Nanobody variants against a gamma-glutamylcyclotransferase family protein

The target is a gamma-glutamylcyclotransferase family protein from Verrucomicrobiales.

Target sequence: MRLFVYGTLKRGLCNHGWMAGQQFIAEARTAPEYRMVDCGGYPGMFAVKLGGVSILGEIWEVDEAGRQKLDILEDVEGGEYALEPVQLMDDNDAAATDGVMEPVYTYIYKWTVVRMPDAGTDWRT

Starting nanobody, numbered sequentially along the chain: QLQLVESGGGLVQAGGSMRLSCAASGTAIINSVGWHRQAPGKQRELVARISSTFIIYDDSVKGRFTISRDNTKNTVYLQMNSLKVEDTAVYYCAARARDPARGGLILKYWGQGTQVTVSS

Predicted starting complex, target first:
């Protein structure tokens, strides 16, 4: 599956080791339909109808075993994050890769974000 | 390496109060601590969270429950007032913490849970 990562899983960041054995594809950014908050030292991204920004991240090819480990890390069972399709910025070269558009997924933050600090567009810690 | 131990649960009458404690020990540096609950046959749900930058409550407990921490005792508390029968659940402490022994990974840690039973 194709996974967009925007937080601690990115290359050089603290949880990147959980991506071991997976394949980096490209840097990318979301459509301007999202916001990102600081969830206490790690980020949460969620979709908005108004006032969205384009979040910077990376696209990876992740196998089933890798996805299962990442679901544990993101506490999908507990409902903190959910794996959902992400809208990426339209890039004229994206459709030329293999002639078939595959969905790209991301871990969407599902808990309340009220009073959480804005984290901008590029998580660097 | 983080261990979380909940205490303070038990039986209480509706309208009563109870204080839960979550004692943390180990080498991990805590980013945030939350209280969760799971009623029989239901999914576990977030009740409250505290970090250095925010405090968050589920709407069902807002105004009745208060989360706080004592950094000198490495303990997080949940003060539960005006308890209702629907607050009956196993309450779990959970933390997101950075473990320097694991290369600074941010992981989620869970306690074993404490039963809270509210009788009418």
């Amino acid at each position: 599956m194709r996974l967009f990562v925007y937080g601690t899983l990115k290359r050089g960041l603290c949880n990147h080791g959980w991506m071991a054995g997976q394949q980096f594809i490209a840097e990318a950014r979301t459509a301007p339909e999202y916001r990102m908050v600081d969830c206490g030292g790690y980020p949460g991204m969620f979709a908005v109808k108004l006032g969205g920004v384009s979040i910077l991240g990376e696209i990876w090819e992740v196998d089933e075993a890798g996805r299962q480990k990442l679901d544990i890390l993101e506490d999908v069972e507990g409902g903190e994050y959910a794996l959902e399709p992400v809208q990426l910025m339209d890039d004229n070269d994206a459709a030329a890769t293999d002639g078939v558009m595959e969905p790209v997924y991301t871990y969407i933050y599902k808990w309340t974000v009220v009073r959480m600090p804005d984290a901008g567009t590029d998580w660097r810690t | 390496q983080l261990q979380l131990v909940e205490s303070g649960g038990g039986l209480v009458q509706a309208g009563g109060s109870m204080r839960l404690s979550c004692a943390a020990s180990g080498t991990a540096i805590i980013n945030s601590v939350g209280w969760h609950r799971q009623a029989p046959g239901k999914q576990r749900e977030l009740v409250a969270r505290i970090s250095s930058t925010f405090i968050i409550y589920d709407d069902s407990v807002k105004g009745r429950f208060t989360i706080s921490r004592d950094n000198t005792k490495n303990t997080v508390y949940l003060q539960m007032n005006s308890l209702k029968v629907e607050d009956t659940a196993v309450y779990y402490c959970a933390a997101r913490a950075r473990d320097p022994a694991r290369g600074g990974l941010i992981l989620k840690y869970w306690g074993q849970g404490t039963q809270v039973t509210v009788s009418s």

All structures here are models, and every effect on binding is predicted from them rather than measured.

The first variant is Lys108Asp, in the binder's CDR3. The lysine lies against target Asp75 and forms salt bridges with both Asp75 and Glu80. Should this substitution be made, recognition of the target is predicted to deteriorate, so the starting design remains the incumbent. The variant has no reliable pose from which to read contacts. The likely cause is charge, since the substitution puts a carboxylate beside two others and removes the cation that paired with them.

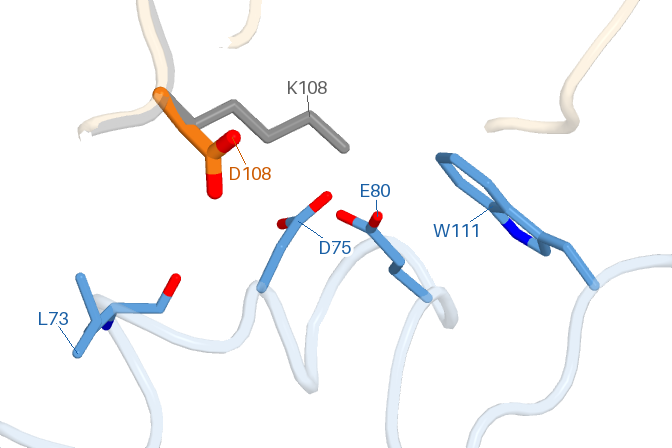
Lys108Asp laid onto the earlier pose, with the old side chain in gray, the new one in orange, and target Leu73, Asp75, Glu80 and Trp111 in blue. In every panel, a dashed line is a polar contact in that particular model; the description keeps to bonds found in a majority of the models.

Arg96Trp changes a CDR3 arginine that rests on target Tyr42, donates a hydrogen bond to the backbone of Leu73 and forms a salt bridge with Glu80. The computed verdict is a large loss. The model cannot place this binder with confidence. Tryptophan could in principle stack on a tyrosine, but it has no charge and probably cannot reproduce the arginine's polar contacts.

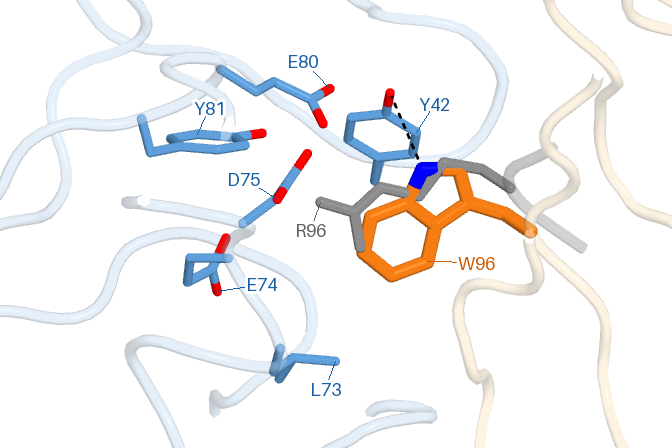
Arg96Trp beside target Tyr42, Leu73 and Glu80.

Ile106Val shortens a CDR3 side chain that touches target Cys14 and Tyr42, at a position whose backbone hydrogen-bonds to target Asn15. In the prediction, this variant looks like a much worse binder than the incumbent. No dependable complex emerges. Valine is just one carbon smaller, which suggests that the side chain needs its full reach to fill the space against the target.

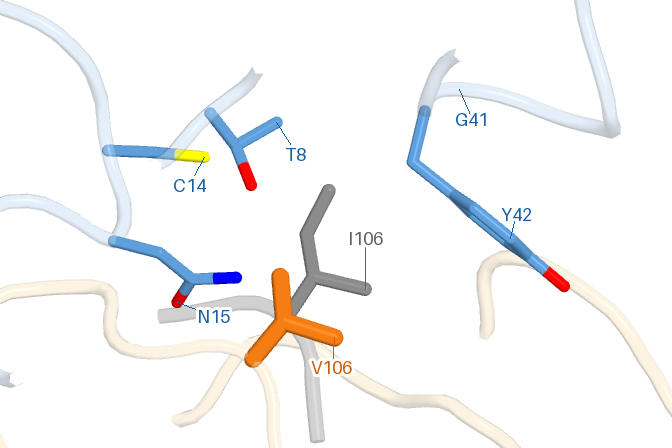
Ile106Val with target Cys14, Asn15 and Tyr42.

Arg49Ile replaces a CDR2 arginine that lies on target Trp111 and hydrogen-bonds to Tyr42, Tyr109 and the backbone of Cys39. Computed against the incumbent, the outcome is about flat for binding, and the arginine stays. Isoleucine keeps only the Trp111 contact. Elsewhere, binder Asn31 gains packing against target Gly40, while binder Phe54, Ile56 and Arg98 lose touch with target Gly40, Met116 and Cys14, respectively. The arginine's hydrogen bonds seem to bring little net benefit, perhaps because they only repay the cost of taking a charged group out of water.

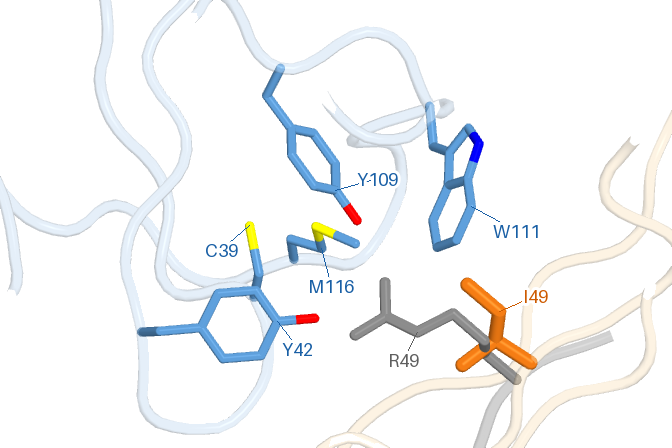
Arg49Ile among target Cys39, Tyr42, Tyr109 and Trp111.

Phe54Trp enlarges a CDR2 ring that sits against the target loop residues Cys39, Gly40 and Met116. With this substitution, recognition of the target is expected to improve, and the variant becomes the incumbent. Tryptophan keeps Cys39 and Met116 and trades Gly40 for target Arg115. In the binder's CDR1, Asn31 now touches target Tyr42 and Ser32 hydrogen-bonds to it, while binder Arg49 loses its hydrogen bonds to the target. The broader ring plausibly covers this surface better, although the accompanying CDR1 contacts may contribute.

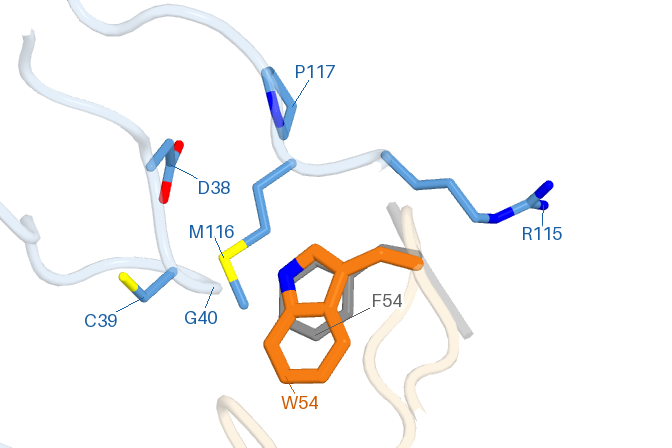
Phe54Trp with target Cys39, Gly40, Arg115 and Met116.

Ile106Trp puts a large aromatic ring in place of the isoleucine that meets target Cys14 and Tyr42. The predicted verdict is a heavy loss. The binder no longer finds a convincing position on the target. Taken with the valine result, this suggests a space of limited size, which valine underfills and tryptophan overcrowds.

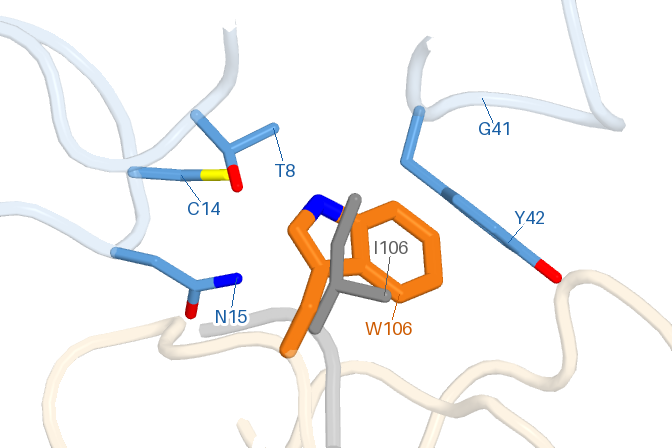
Ile106Trp near target Cys14, Asn15 and Tyr42.

Trp54Gln exchanges the ring lying on target Cys39, Arg115 and Met116 for a flexible amide. As modelled, the variant looks like a far worse binder than the incumbent. Its pose is too uncertain to interpret. Both phenylalanine and tryptophan support a complex here, so the patch probably needs a broad, largely nonpolar face that glutamine cannot supply.

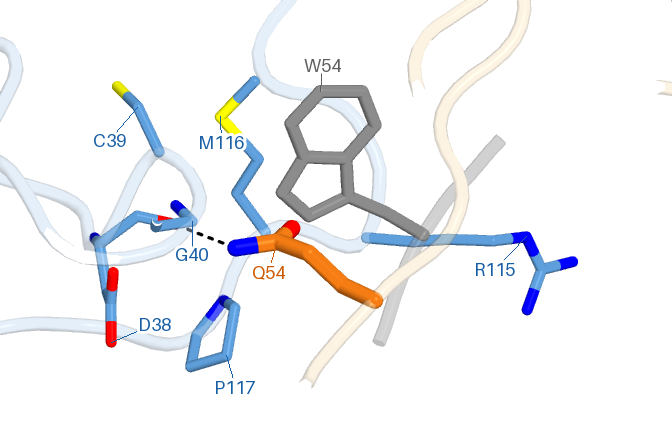
Trp54Gln beside target Cys39, Arg115 and Met116.

Ser32Arg alters the small CDR1 residue that hydrogen-bonds to target Tyr42. Set against the incumbent, the computed outcome is strongly negative for binding. There is no trustworthy model of the new contacts. A serine hydroxyl bonds at short range, so the much longer arginine may simply lack room, even with acidic target residues in the neighbourhood.

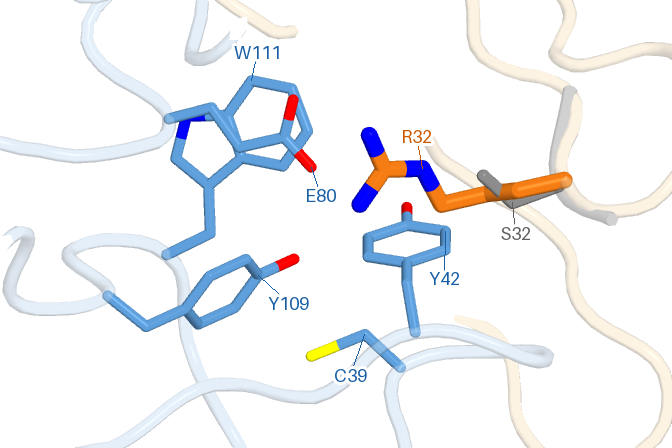
Ser32Arg laid onto the earlier pose, with target Cys39, Tyr42, Glu80 and Trp111.

Arg96Trp is now made in the design carrying Trp54. Here the arginine presses against target Tyr42 and Glu80, while keeping its salt bridge to Glu80 and its bond to the Leu73 backbone. Should tryptophan take its place, predicted recognition deteriorates sharply. Again the complex is unresolved, and the change in CDR2 apparently does nothing to reduce the dependence on this arginine.

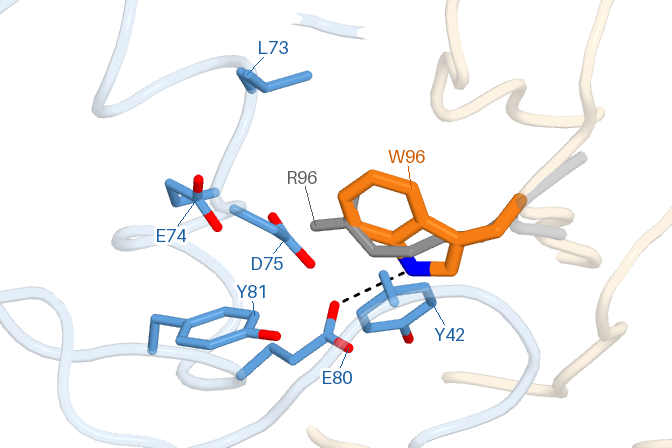
Arg96Trp with target Tyr42, Leu73, Glu74 and Glu80.

Arg96Leu gives the same position, with its contacts to target Tyr42, Leu73 and Glu80, a smaller aliphatic side chain. The verdict from the calculation is a large loss. No binding mode can be assigned with assurance. Because leucine fares badly too, excess bulk is unlikely to be the whole explanation for tryptophan. Both lack the charge and the spread of hydrogen-bond donors that arginine offers.

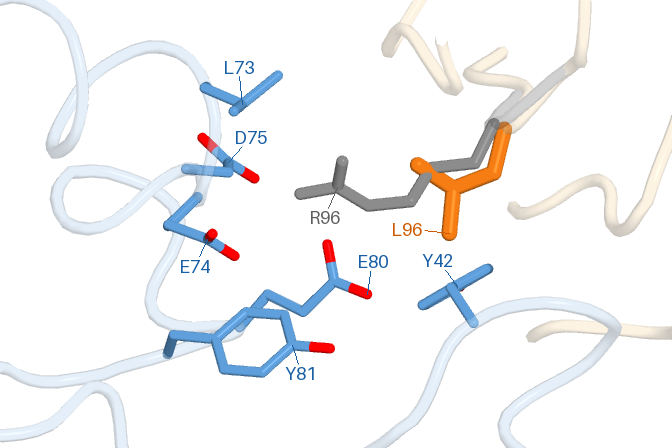
Arg96Leu laid onto the earlier pose, near target Tyr42, Leu73 and Glu80.

Lys108Asp returns in the Trp54 background, where the lysine still pairs with target Asp75 and Glu80. This variant is predicted to be a much worse binder than the incumbent. Its placement on the target is again uncertain. A penalty in both backgrounds supports the inference that this acidic patch repels a negative side chain.

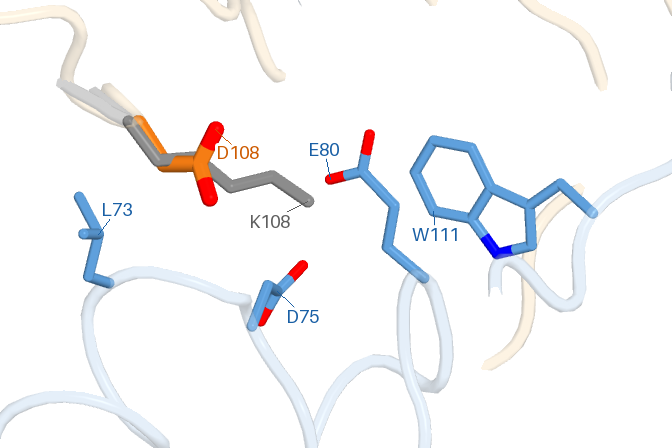
Lys108Asp beside target Asp75 and Glu80.

Arg49Asn shortens and neutralizes the CDR2 arginine, whose only target contact in the incumbent is Trp111. The computed comparison comes out positive for binding, and Asn49 is carried forward with Trp54. Asparagine still lies on target Trp111, and binder Ile56 now reaches that ring as well. A compact residue may let its neighbour settle closer, while sparing the interface a charged group that no longer bonds to the target.

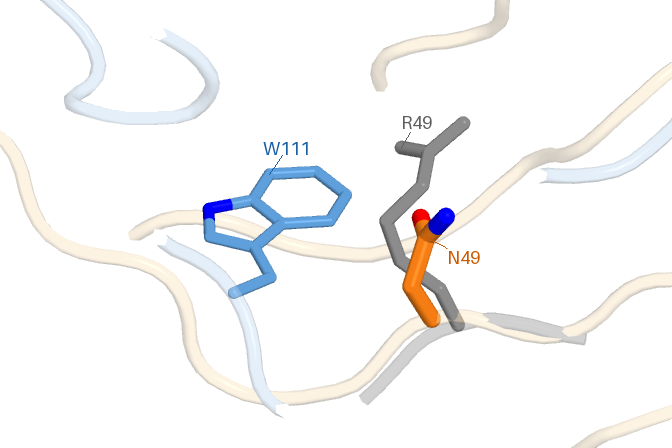
Arg49Asn against target Trp111.

Arg98Lys keeps the positive charge of a CDR3 residue that touches target Cys14. If it is made, recognition is expected to continue essentially unaltered, and the incumbent keeps its arginine. The lysine makes no consistent contact with the target. That this costs so little suggests the contact from position 98 is peripheral.

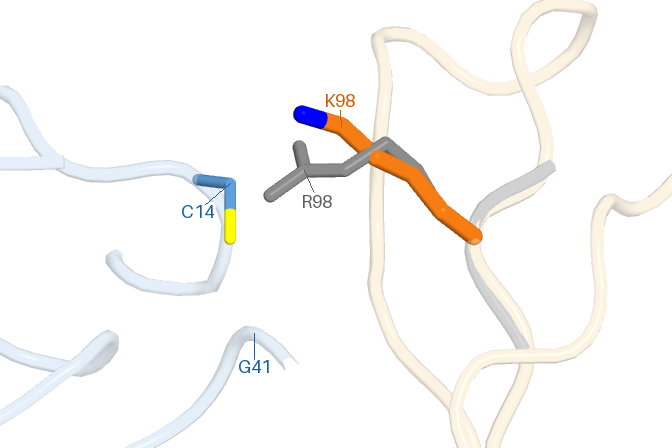
Arg98Lys near target Cys14 and Gly41.

Leu105Val trims a CDR3 side chain that rests against target Asn15. The modelled verdict is a gain, and Val105 joins Asn49 and Trp54 in the incumbent. Valine only grazes target Cys14 and Asn15, so the contacts do not explain the improvement. One untested possibility is that branching close to the backbone steadies the binder's loop.

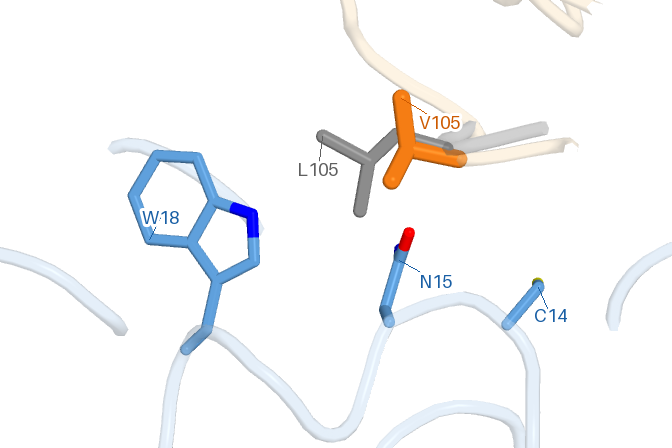
Leu105Val with target Cys14, Asn15 and Trp18.

Asn49Tyr places a phenol ring where the asparagine meets target Trp111. In the model, the variant looks like a far worse binder than the incumbent. Tyrosine keeps the Trp111 contact and adds a hydrogen bond to target Tyr42. However, binder Asn31 and Ile106 both lose their packing on Tyr42, and binder Ile56 parts from Trp111. The rigid ring probably wedges these neighbours away, as the flexible arginine and the smaller isoleucine and asparagine need not.

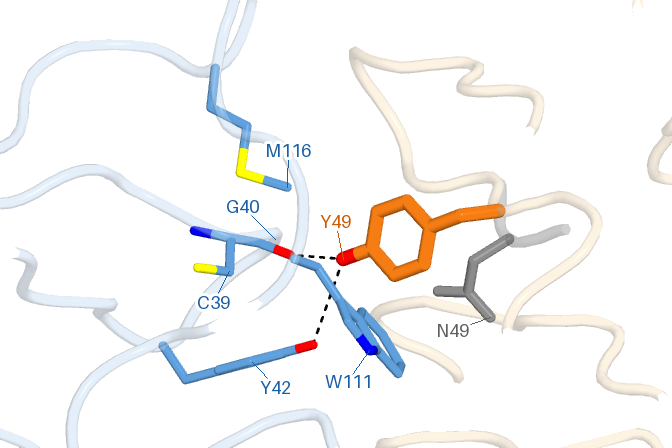
Asn49Tyr among target Cys39, Tyr42 and Trp111.

Arg96Leu is repeated in the current incumbent, where the arginine hydrogen-bonds to the backbones of target Leu73 and Glu74 in addition to its contacts with Tyr42 and Glu80. The computed outcome is strongly negative for binding. The variant yields no credible pose, consistent with a hydrocarbon side chain being unable to satisfy either backbone carbonyls or a carboxylate.

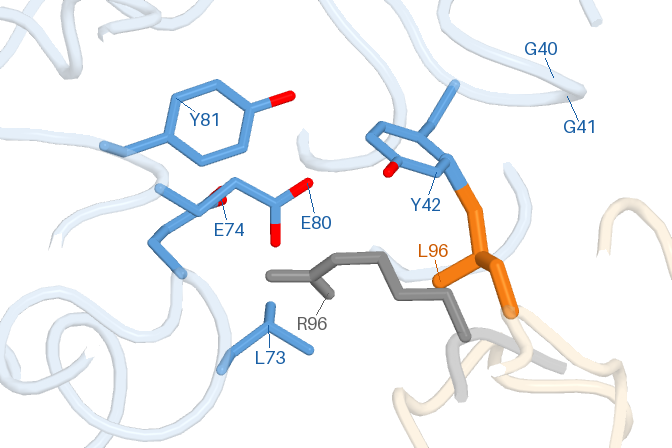
Arg96Leu beside target Tyr42, Leu73, Glu74 and Glu80.

Arg96Tyr offers a ring and a hydroxyl in place of the arginine that engages target Tyr42, Leu73, Glu74 and Glu80. Should it be made, recognition is predicted to deteriorate greatly. The bound arrangement is left undetermined. A neutral hydroxyl is presumably a poor substitute for a guanidinium group that can hold several acceptors at once.

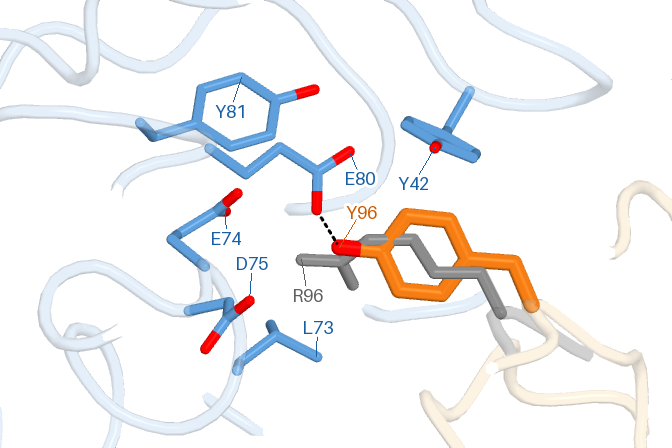
Arg96Tyr with target Tyr42, Leu73, Glu74 and Glu80.

Ile106Leu moves the branch point of the side chain that touches target Cys14 and Tyr42. The predicted verdict is roughly neutral, and isoleucine is retained. Leucine preserves the backbone hydrogen bond to target Asn15 and the packing on Tyr42 but loses Cys14, while binder Arg98 gains a hydrogen bond to the backbone of target Gly41. Alongside valine and tryptophan, this suggests that volume matters more here than exact shape.

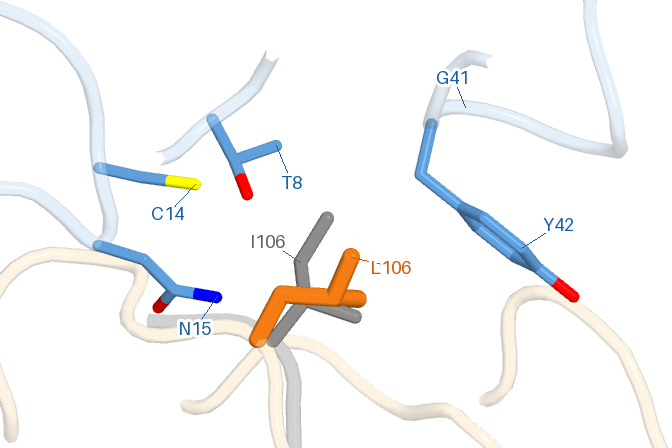
Ile106Leu near target Cys14, Asn15, Gly41 and Tyr42.

The best design overall is Arg49Asn + Phe54Trp + Leu105Val. It ranks far above the start in predicted binding, and its interface is modelled with confidence.

Final sequence: QLQLVESGGGLVQAGGSMRLSCAASGTAIINSVGWHRQAPGKQRELVANISSTWIIYDDSVKGRFTISRDNTKNTVYLQMNSLKVEDTAVYYCAARARDPARGGVILKYWGQGTQVTVSS

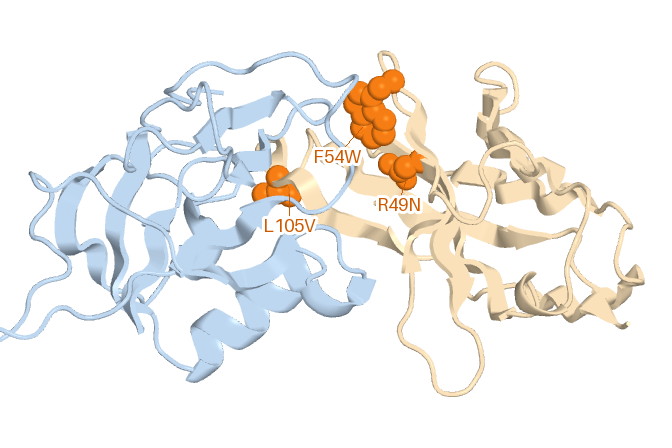
The whole final complex, with the target in pale blue, the binder in pale orange and binder Asn49, Trp54 and Val105 as orange spheres.

The predictions favor a binder that brings positive charge to the target's acidic patch. Binder Arg96 ties together target Tyr42, Glu80 and the backbone of Leu73 and Glu74, and tryptophan, leucine and tyrosine all fall far short of it. Binder Lys108 pairs with target Asp75 and Glu80. Only charge reversal is tested there, so the evidence argues against an acid without showing that lysine is the sole choice.

Packing carries much of the rest. The models prefer a broad aromatic at binder position 54, tryptophan over phenylalanine, against target Cys39, Arg115 and Met116. At binder position 106 they favor isoleucine or leucine on target Tyr42, with the backbone bonded to Asn15. Asparagine does best at binder position 49, where it shares target Trp111 with binder Ile56 and the framework residues His36 and Leu46. Binder position 105 prefers valine to leucine for unclear reasons, and position 98 accepts either arginine or lysine. Binder Asn31 on target Gly40 and Tyr42, and binder Leu107 on target Trp18, also belong to the interface, though their importance is untested.

On the binder, the predictions argue against removing Arg96, making position 108 acidic, replacing the ring at 54 with glutamine, and shrinking or enlarging residue 106. They also disfavor arginine at 32 and tyrosine at 49, both close to target Tyr42, where preserving the fit of neighbouring residues appears to be worth more than an added hydrogen bond.